The starting design is a 63-residue minibinder that lays two helices against a CGNR zinc finger domain-containing protein from Actinomycetes. The first helix makes most of the contacts, along a surface rich in arginine.

Target: MASGGTRIQRLRFDTGATWLDLVATVGDAYGETPVERLRDTARLREWLDAEGLLPEHGPDDDDLVRARELRESLRGLALATLRGNPWPPGDVARVNEHLRADEPLELRDGQSGPRTRPPATTRAALARVARQAAQHLTGPEGGMLGACPARDCGMLFLDPTGRRVWCAAEICGVRHRVREHRRRRRAAG

Starting design: MKFKKRKELTKKERYRLEYLKLDLSEAVKEFEKDIKEYGGDADDKSYLKDMKHYIRAIERILN

Predicted starting complex, target first:
Amino acid sequence: MASGGTRIQRLRFDTGATWLDLVATVGDAYGETPVERLRDTARLREWLDAEGLLPEHGPDDDDLVRARELRESLRGLALATLRGNPWPPGDVARVNEHLRADEPLELRDGQSGPRTRPPATTRAALARVARQAAQHLTGPEGGMLGACPARDCGMLFLDPTGRRVWCAAEICGVRHRVREHRRRRRAAG
Amino acid sequence: MKFKKRKELTKKERYRLEYLKLDLSEAVKEFEKDIKEYGGDADDKSYLKDMKHYIRAIERILN
């Protein structure tokens, strides 16, 4: 099959934050058939590489379990924040476990110019994701969280401008137009 | 410091555009089907034409 797959199976990187890109690795999270986009270590490797977080020794099966665990704990914190609810203590505890694997940043000047050193391990990569989440959830970005109103989708994103209502094609308005056309058609009929 | 005269897509930017292309294409096909089955006005058809233009523009960026 083509490497692209169907739209629902593809990794998404359009949430506005790396930690929310991780949360978005479950498609249609609230529908009847949620889609696990991190189905194996190769997909986790692909995700890490796209995020610039790929360590020299790529992820193993334990790392995949850790990535999915972090994802669901971060989803729990994000949803509680959106709803104005206290953070579930279990989610806080699991995110803190990931944070304990965080590494000090190191500068390097490589062939592509100055950058930070990539994480040494997948655990360290996930800790960087948890660090970004912690910074956002305790900072002004916590007030910028949004959720796609499509009931099956529910994708979480950052909306610093206050103008983002929908996750993707809804931003371009096509899916909204289809719903309006159907509404007009039913009213006429 | 010299600016690049042509910006290449990052991996994330490519993933974003590929997803957007697929998402728009699916929505456009659904809209075409609805218009064919239930009719559509000139505004609907003009909007559909514009969305197809955006899909082609995305394709050119992706090569």
């Amino acid at each position: 099959m083509a490497s692209g797959g169907t739209r629902i199976q593809r990794l998404r990187f359009d949430t506005g934050a790396t930690w929310l890109d991780l949360v978005a690795t479950v498609g249609d999270a609230y529908g009847e058939t949620p889609v696990e986009r991190l189905r194996d270590t190769a997909r986790l490797r692909e995700w890490l590489d796209a995020e610039g977080l790929l360590p020299e020794h790529g992820p193993d099966d334990d790392d995949l379990v850790r990535a999915r665990e972090l994802r669901e704990s971060l989803r729990g914190l994000a949803l509680a924040t959106l709803r104005g609810n206290p953070w579930p203590p279990g989610d806080v505890a699991r995110v803190n476990e990931h944070l304990r694997a965080d590494e000090p940043l190191e500068l390097r000047d490589g062939q592509s110019g100055p950058r930070t050193r990539p994480p040494a391990t997948t655990r360290a990569a996930l800790a960087r994701v948890a660090r970004q989440a912690a910074q956002h959830l305790t900072g002004p970005e916590g007030g910028m969280l949004g959720a796609c109103p499509a009931r099956d989708c529910g994708m979480l994103f950052l909306d610093p401008t206050g103008r983002r209502v929908w996750c993707a094609a809804e931003i371009c308005g096509v899916r909204h137009r289809v719903r309006e056309h159907r509404r007009r058609r039913r009213a006429a009929g | 410091m010299k600016f690049k005269k042509r910006k290449e897509l990052t991996k994330k930017e490519r993933y974003r555009l590929e997803y957007l292309k697929l998402d728009l294409s699916e929505a456009v096909k659904e809209f075409e089907k609805d218009i064919k089955e239930y009719g559509g006005d000139a505004d609907d058809k003009s909007y559909l034409k514009d969305m197809k233009h955006y899909i082609r523009a995305i394709e050119r960026i992706l090569n």

The binder's Lys11, Lys12 and Tyr15 sit by the target's Phe13 and several acidic residues. Further along, the first helix passes target Arg7 and Arg10, then joins the second against the target helix bearing Val174 and Val178. All structures and changes in binding here come from prediction, not measurement. Each step edits the best binder so far, which I call the working design.

Step 1 is F31L, in the first helix, where Phe31 rests against target Arg177, Val178 and His181. Predicted binding is about the same, and the edit is not kept. Leucine reaches only Val178 and the binder shifts, so the ring's extra contacts seem dispensable at this stage.

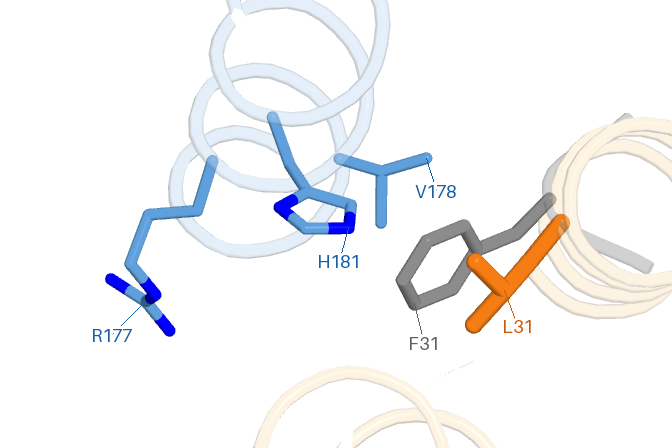
F31L near target Arg177, Val178 and His181, with the old side chain gray, the new one orange and target residues blue. Here and below, any dashes link polar atoms that lie close in one sampled model; the description keeps to bonds found in a majority of the models.

Step 2 combines Y15R, D23M and Y47E. Tyr15 touches target Phe13, Glu46 and Ala50, Asp23 forms salt bridges with Arg7 and Arg175, and Tyr47 lies against Val174 and Arr177's stretch of helix. The variant is inferior by the computed score and has no reliable placement. Losing two aromatic rings may hurt, but no single edit can be blamed.

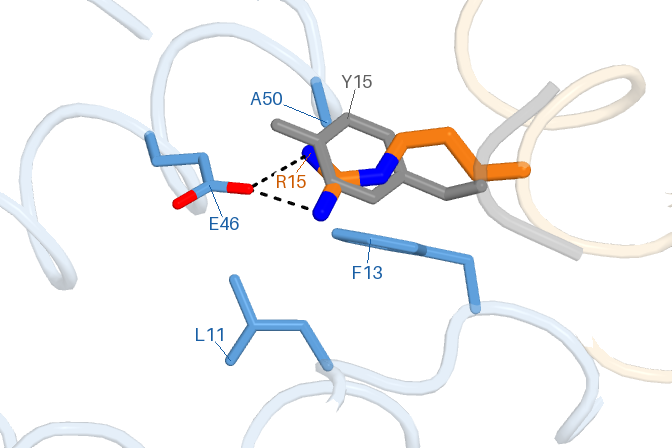
Y15R beside target Phe13, Glu46 and Ala50.

Step 3 tries Y47F in the second helix, where Tyr47 touches target Val174 and Arg177 and hydrogen-bonds to the Val174 backbone. Predicted binding hardly moves, so tyrosine stays. Phenylalanine keeps both neighbors without the hydrogen bond, suggesting the hydroxyl adds little.

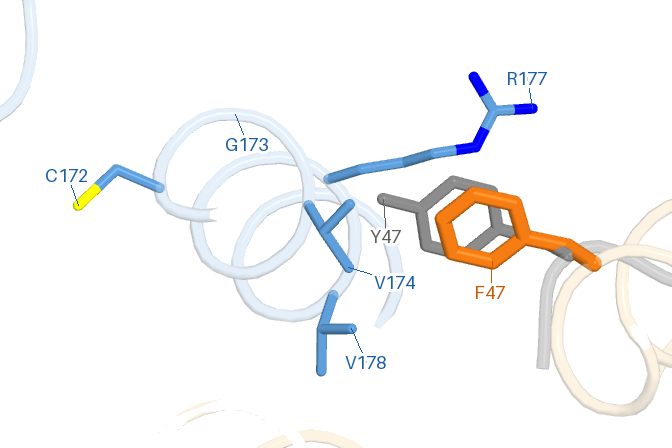
Y47F beside target Val174 and Arg177.

Step 4 brings K11N, L22F and D41M. Lys11 pairs with target Asp49, Leu22 leans on Arg7 and Arg10, and Asp41, in the loop, only grazes Arg184. Predicted binding is weaker, with the binder's position uncertain. A lost charge pair or the added bulk at position 22 could be responsible.

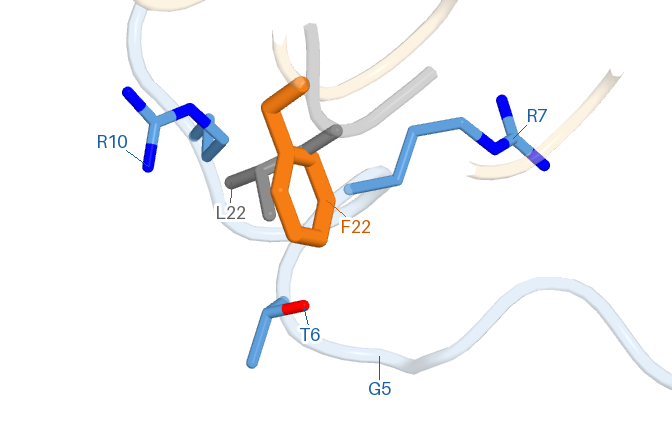
L22F near target Arg7 and Arg10.

Step 5 pairs Y19V with L22P. Tyr19 lies against and hydrogen-bonds to target Arg7 and Arg12, while Leu22 covers Arg7 and Arg10. By the computed score the pair is inferior, and no dependable complex emerges. Valine lacks tyrosine's reach and proline tends to break helices, so either is a plausible cause.

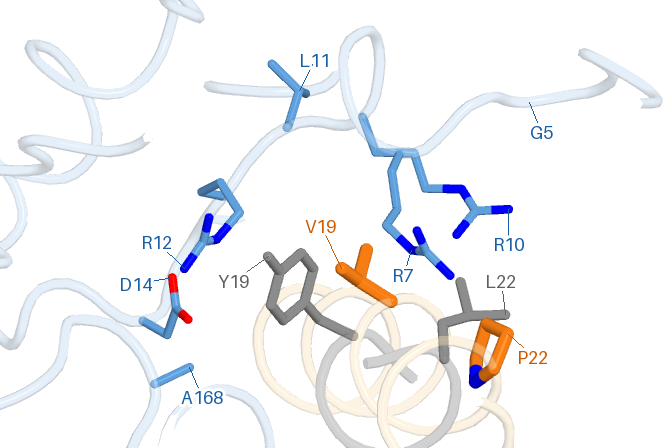
Y19V and L22P near target Arg7, Arg10 and Arg12.

Step 6 makes L22Q alone, replacing the leucine that rests on target Arg7 and Arg10. Predicted binding weakens, and the model cannot place the binder reliably. Arginine has a hydrocarbon stem beneath its charged tip, and leucine probably suits those stems better than a polar amide does.

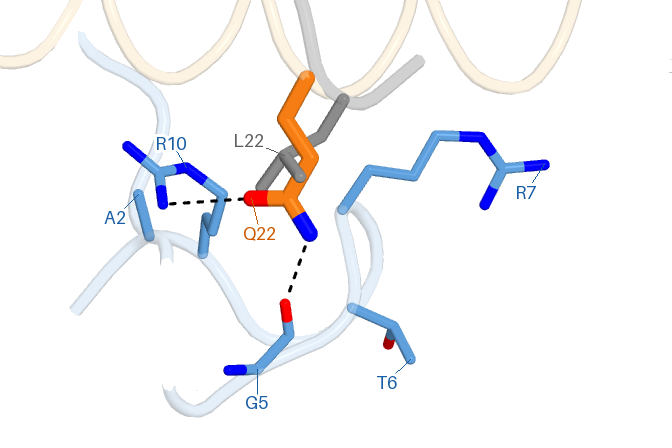
L22Q near target Arg7 and Arg10.

In step 7, K11R and E26R replace the binder's salt-bridge partners for target Asp49 and Arg7, respectively. The result is inferior by the computed score, with no trustworthy arrangement. K11R preserves its charge whereas E26R would put a positive group beside Arg7, making it the likelier culprit, though neither is isolated.

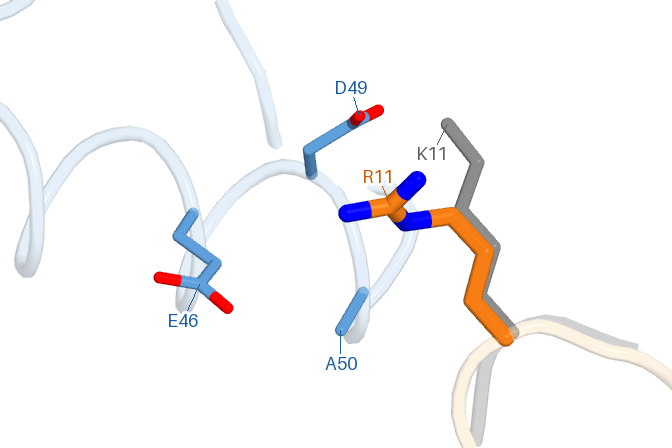
K11R near target Glu46, Asp49 and Ala50.

Step 8 is E26M, at the glutamate that both touches and charge-pairs with target Arg7. Weaker binding is predicted, and the placement is unclear. Methionine offers length without charge, so this position probably needs the acid.

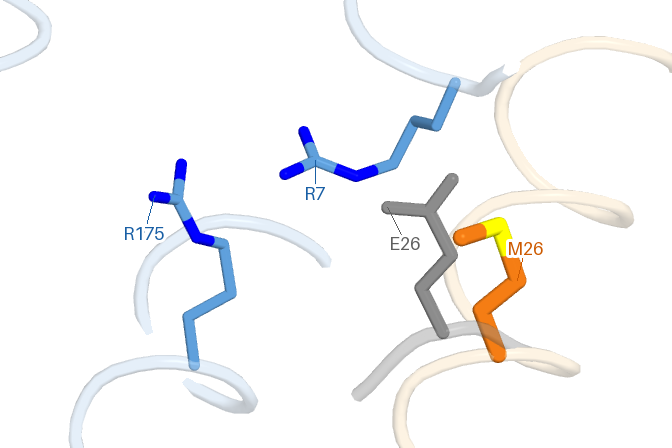
E26M near target Arg7 and Arg175.

Step 9 combines K11E, I35M and Y38Q. Lys11 pairs with target Asp49, Ile35 brushes His181, and Tyr38 rests on Arg185. Predicted binding is weaker, without a well-defined complex. Glutamate could be repelled by Asp49, but the other edits cloud that reading.

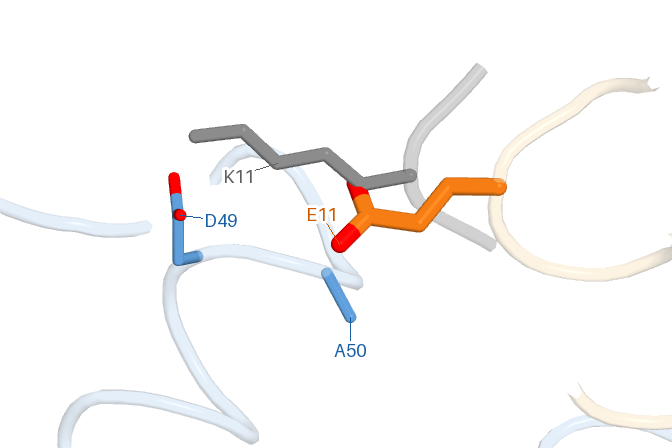
K11E beside target Asp49 and Ala50.

Step 10 is D23S, midway along the first helix, where Asp23 bridges target Arg7 and Arg175. Predicted binding is much stronger, and this becomes the working design. Serine gives up both salt bridges and settles against target Ile171, which the binder's Tyr19 now also reaches. A small, uncharged side chain probably lets the helix approach this hydrophobic spot without burying a charge.

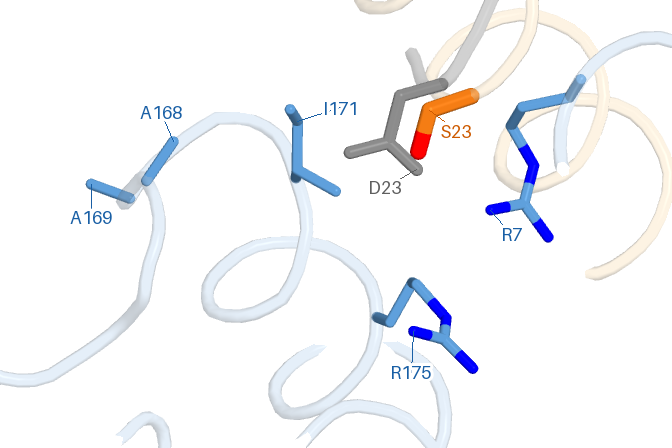
D23S among target Arg7, Ile171 and Arg175.

Step 11 tries E18K with L22E. Glu18 now only skims target Arg10, and Leu22 still lies on Arg7 and Arg10. The computed score rates the variant inferior. Glu22 gains a salt bridge to Arg10 and a hydrogen bond to the Arg7 backbone, but Lys18 brings positive charge close to Arg10. That repulsion, the loss of leucine, or both may outweigh the new bonds.

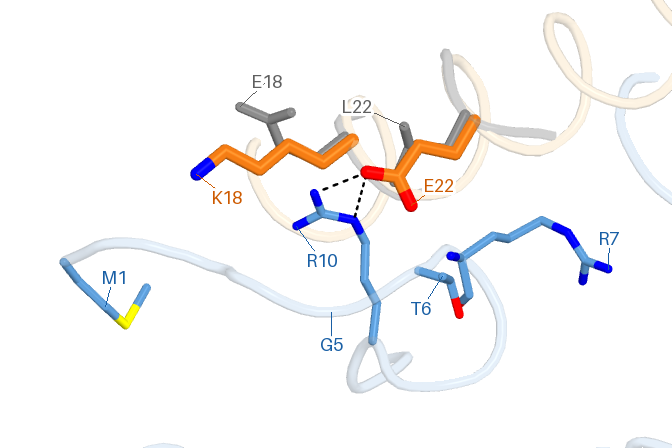
L22E and E18K near target Arg7 and Arg10.

Step 12 is Y19N. Tyr19 hydrogen-bonds to target Arg7 and lies against Arg7, Arg12 and Ile171. Predicted binding is far weaker. Asparagine finds hydrogen bonds to target Arg10 and the Leu11 backbone but loses the packing, which suggests that the broad ring is what counts.

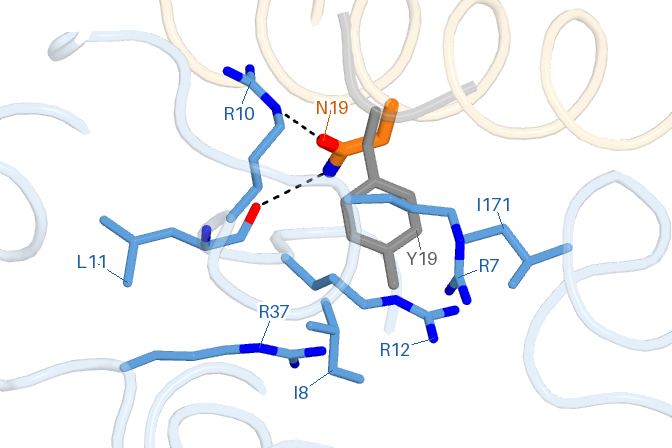
Y19N among target Arg7, Arg10, Leu11, Arg12 and Ile171.

Step 13 joins A27S to Y47F. Ala27 sits at the edge of contact with target Val174 and Val178, and Tyr47 now rests on Arg177. The pair is far superior by the computed score, and both edits enter the working design. Phe47 touches Val174 as well as Arg177, while Ser27 makes only glancing contacts, which explains little of so large a gain. Y47F alone was neutral before D23S, so the benefit could come from Ser27, the changed background or the combination.

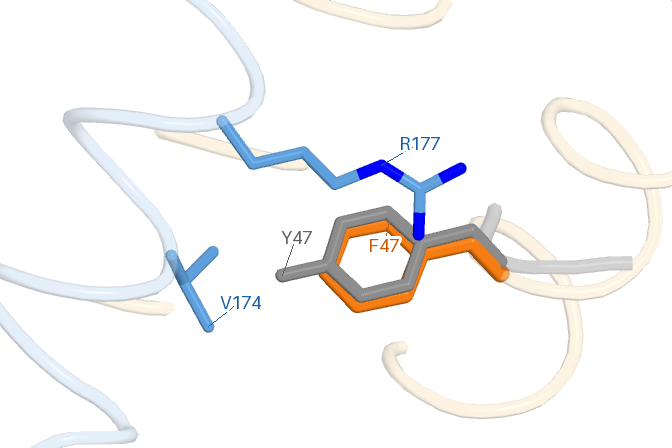
Y47F against target Val174 and Arg177.

Step 14 is F31I, where the ring now touches target Val178 and His181. Predicted binding comes out weaker. Isoleucine keeps only Val178, and the binder's Gly39 and Asp44 lose their links to target His181 and Arg177. Leucine also shed the His181 contact and was tolerated, so isoleucine's branching near the backbone, or the changed background, may be the difference.

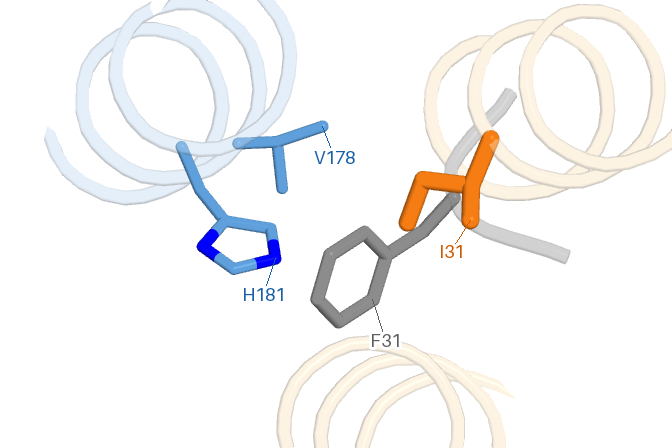
F31I beside target Val178 and His181.

Step 15 makes H53K, at a second-helix position with no consistent target contact. Predicted binding is essentially unchanged, and histidine stays. Lysine finds no steady partner either, as expected away from the interface.

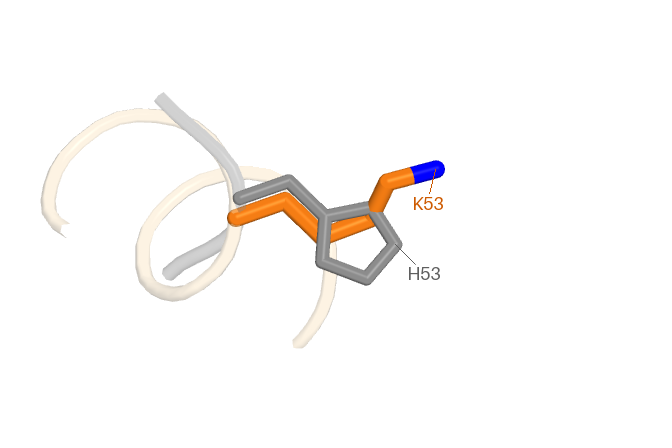
H53K, with no target residue close enough to draw.

Step 16 combines Y19K and E30P. Tyr19 spans target Arg7, Arg12 and Ile171, while Glu30 touches Val178 and pairs with Arg182. Much weaker binding is predicted, with no credible placement. Lysine would add positive charge among arginines, and proline would remove a salt bridge and strain the helix, so both are suspect.

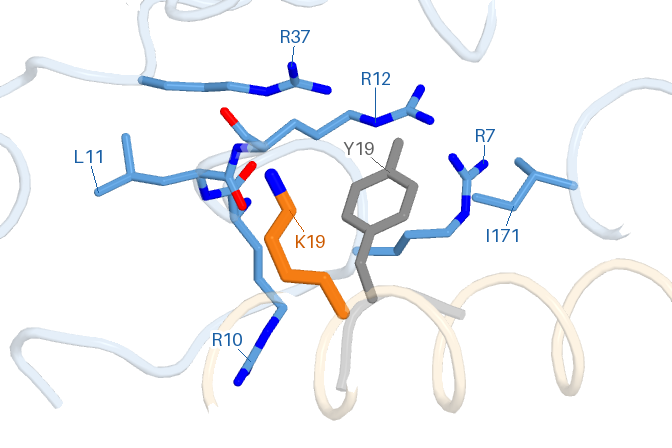
Y19K laid onto the earlier design's pose, near target Arg7, Arg10, Arg12 and Ile171.

Step 17 brings L20I, D34N and Y54E. Leu20 touches target Glu170 and Ile171, Asp34 pairs with Arg182, and Tyr54 rests on Glu170. Predicted binding is stronger, and all three are carried forward. Ile20 keeps the same partners, while Asn34 stays against Arg182 and trades the salt bridge for a hydrogen bond to the Val178 backbone. That bond may help, but Glu54 sits near the like charge of Glu170, and the contacts do not reveal which edit earns the gain.

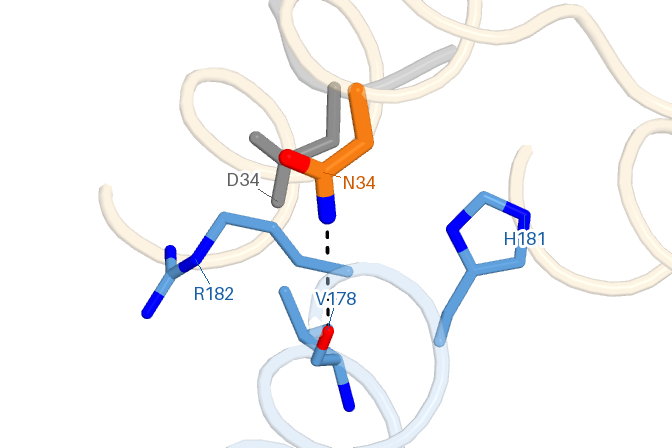
D34N near target Val178, His181 and Arg182.

Step 18 tries Y15W, S23M and Y38I. Tyr15 touches target Phe13 and hydrogen-bonds to Glu46, Ser23 meets Ile171, and Tyr38 lies along Arg182, Arg185 and Arg186, hydrogen-bonding to Arg186. This variant is inferior by the computed score. Trp15 extends to target Arg10 and Leu11, Met23 still touches Ile171, and Ile38 reaches His181, but both tyrosine hydrogen bonds disappear. The binder's Tyr19 also loses Arg7, perhaps through crowding, though the edits cannot be separated.

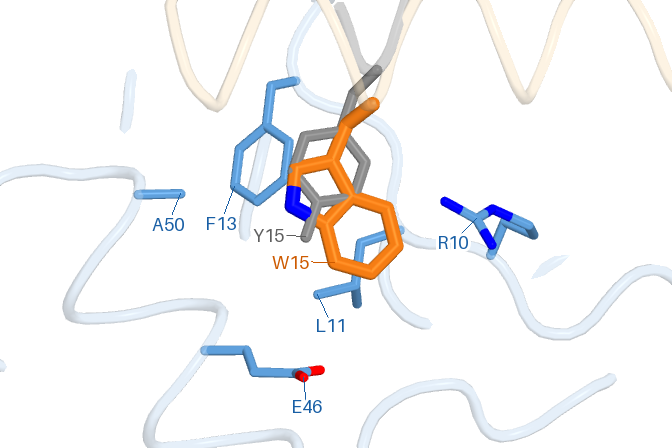
Y15W near target Arg10, Leu11, Phe13 and Glu46.

The best design overall is the one from step 17, carrying L20I, D23S, A27S, D34N, Y47F and Y54E. Its predicted binding is far stronger than the starting design's, and its interface is modelled with confidence.

Final design: MKFKKRKELTKKERYRLEYIKLSLSESVKEFEKNIKEYGGDADDKSFLKDMKHEIRAIERILN

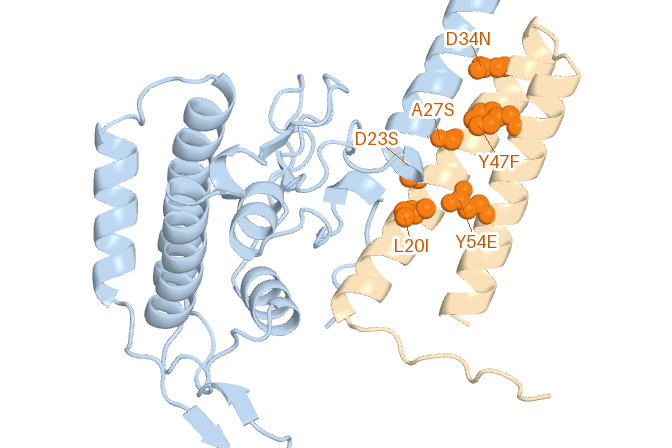
The final complex, with the target pale blue, the binder pale orange and side chains that differ from the start as orange spheres.

For this target, the predictions favor close packing supported by selected charge pairs. The clearest preferences on the binder are a broad aromatic ring at 19, a small neutral residue at 23 against target Ile171, and leucine at 22 and glutamate at 26 against target Arg7. The binder's Leu24, Phe31, Phe47 and Met51 supply hydrophobic cover for target Val174 and Val178. Its Lys11 and Lys12 meet the acidic patch, Glu30 pairs with target Arg182, and Tyr15 and Tyr38 provide packing and hydrogen bonds, although none of these five was tested alone.

The predictions argue against shrinking Tyr19, making position 22 polar, removing the acid at 26 or putting isoleucine at 31. Combined edits also caution against proline in the first helix and positive charges beside the target's arginines. Nor does every arginine need an acid opposite it, since giving up the two salt bridges at position 23 brings a large predicted gain.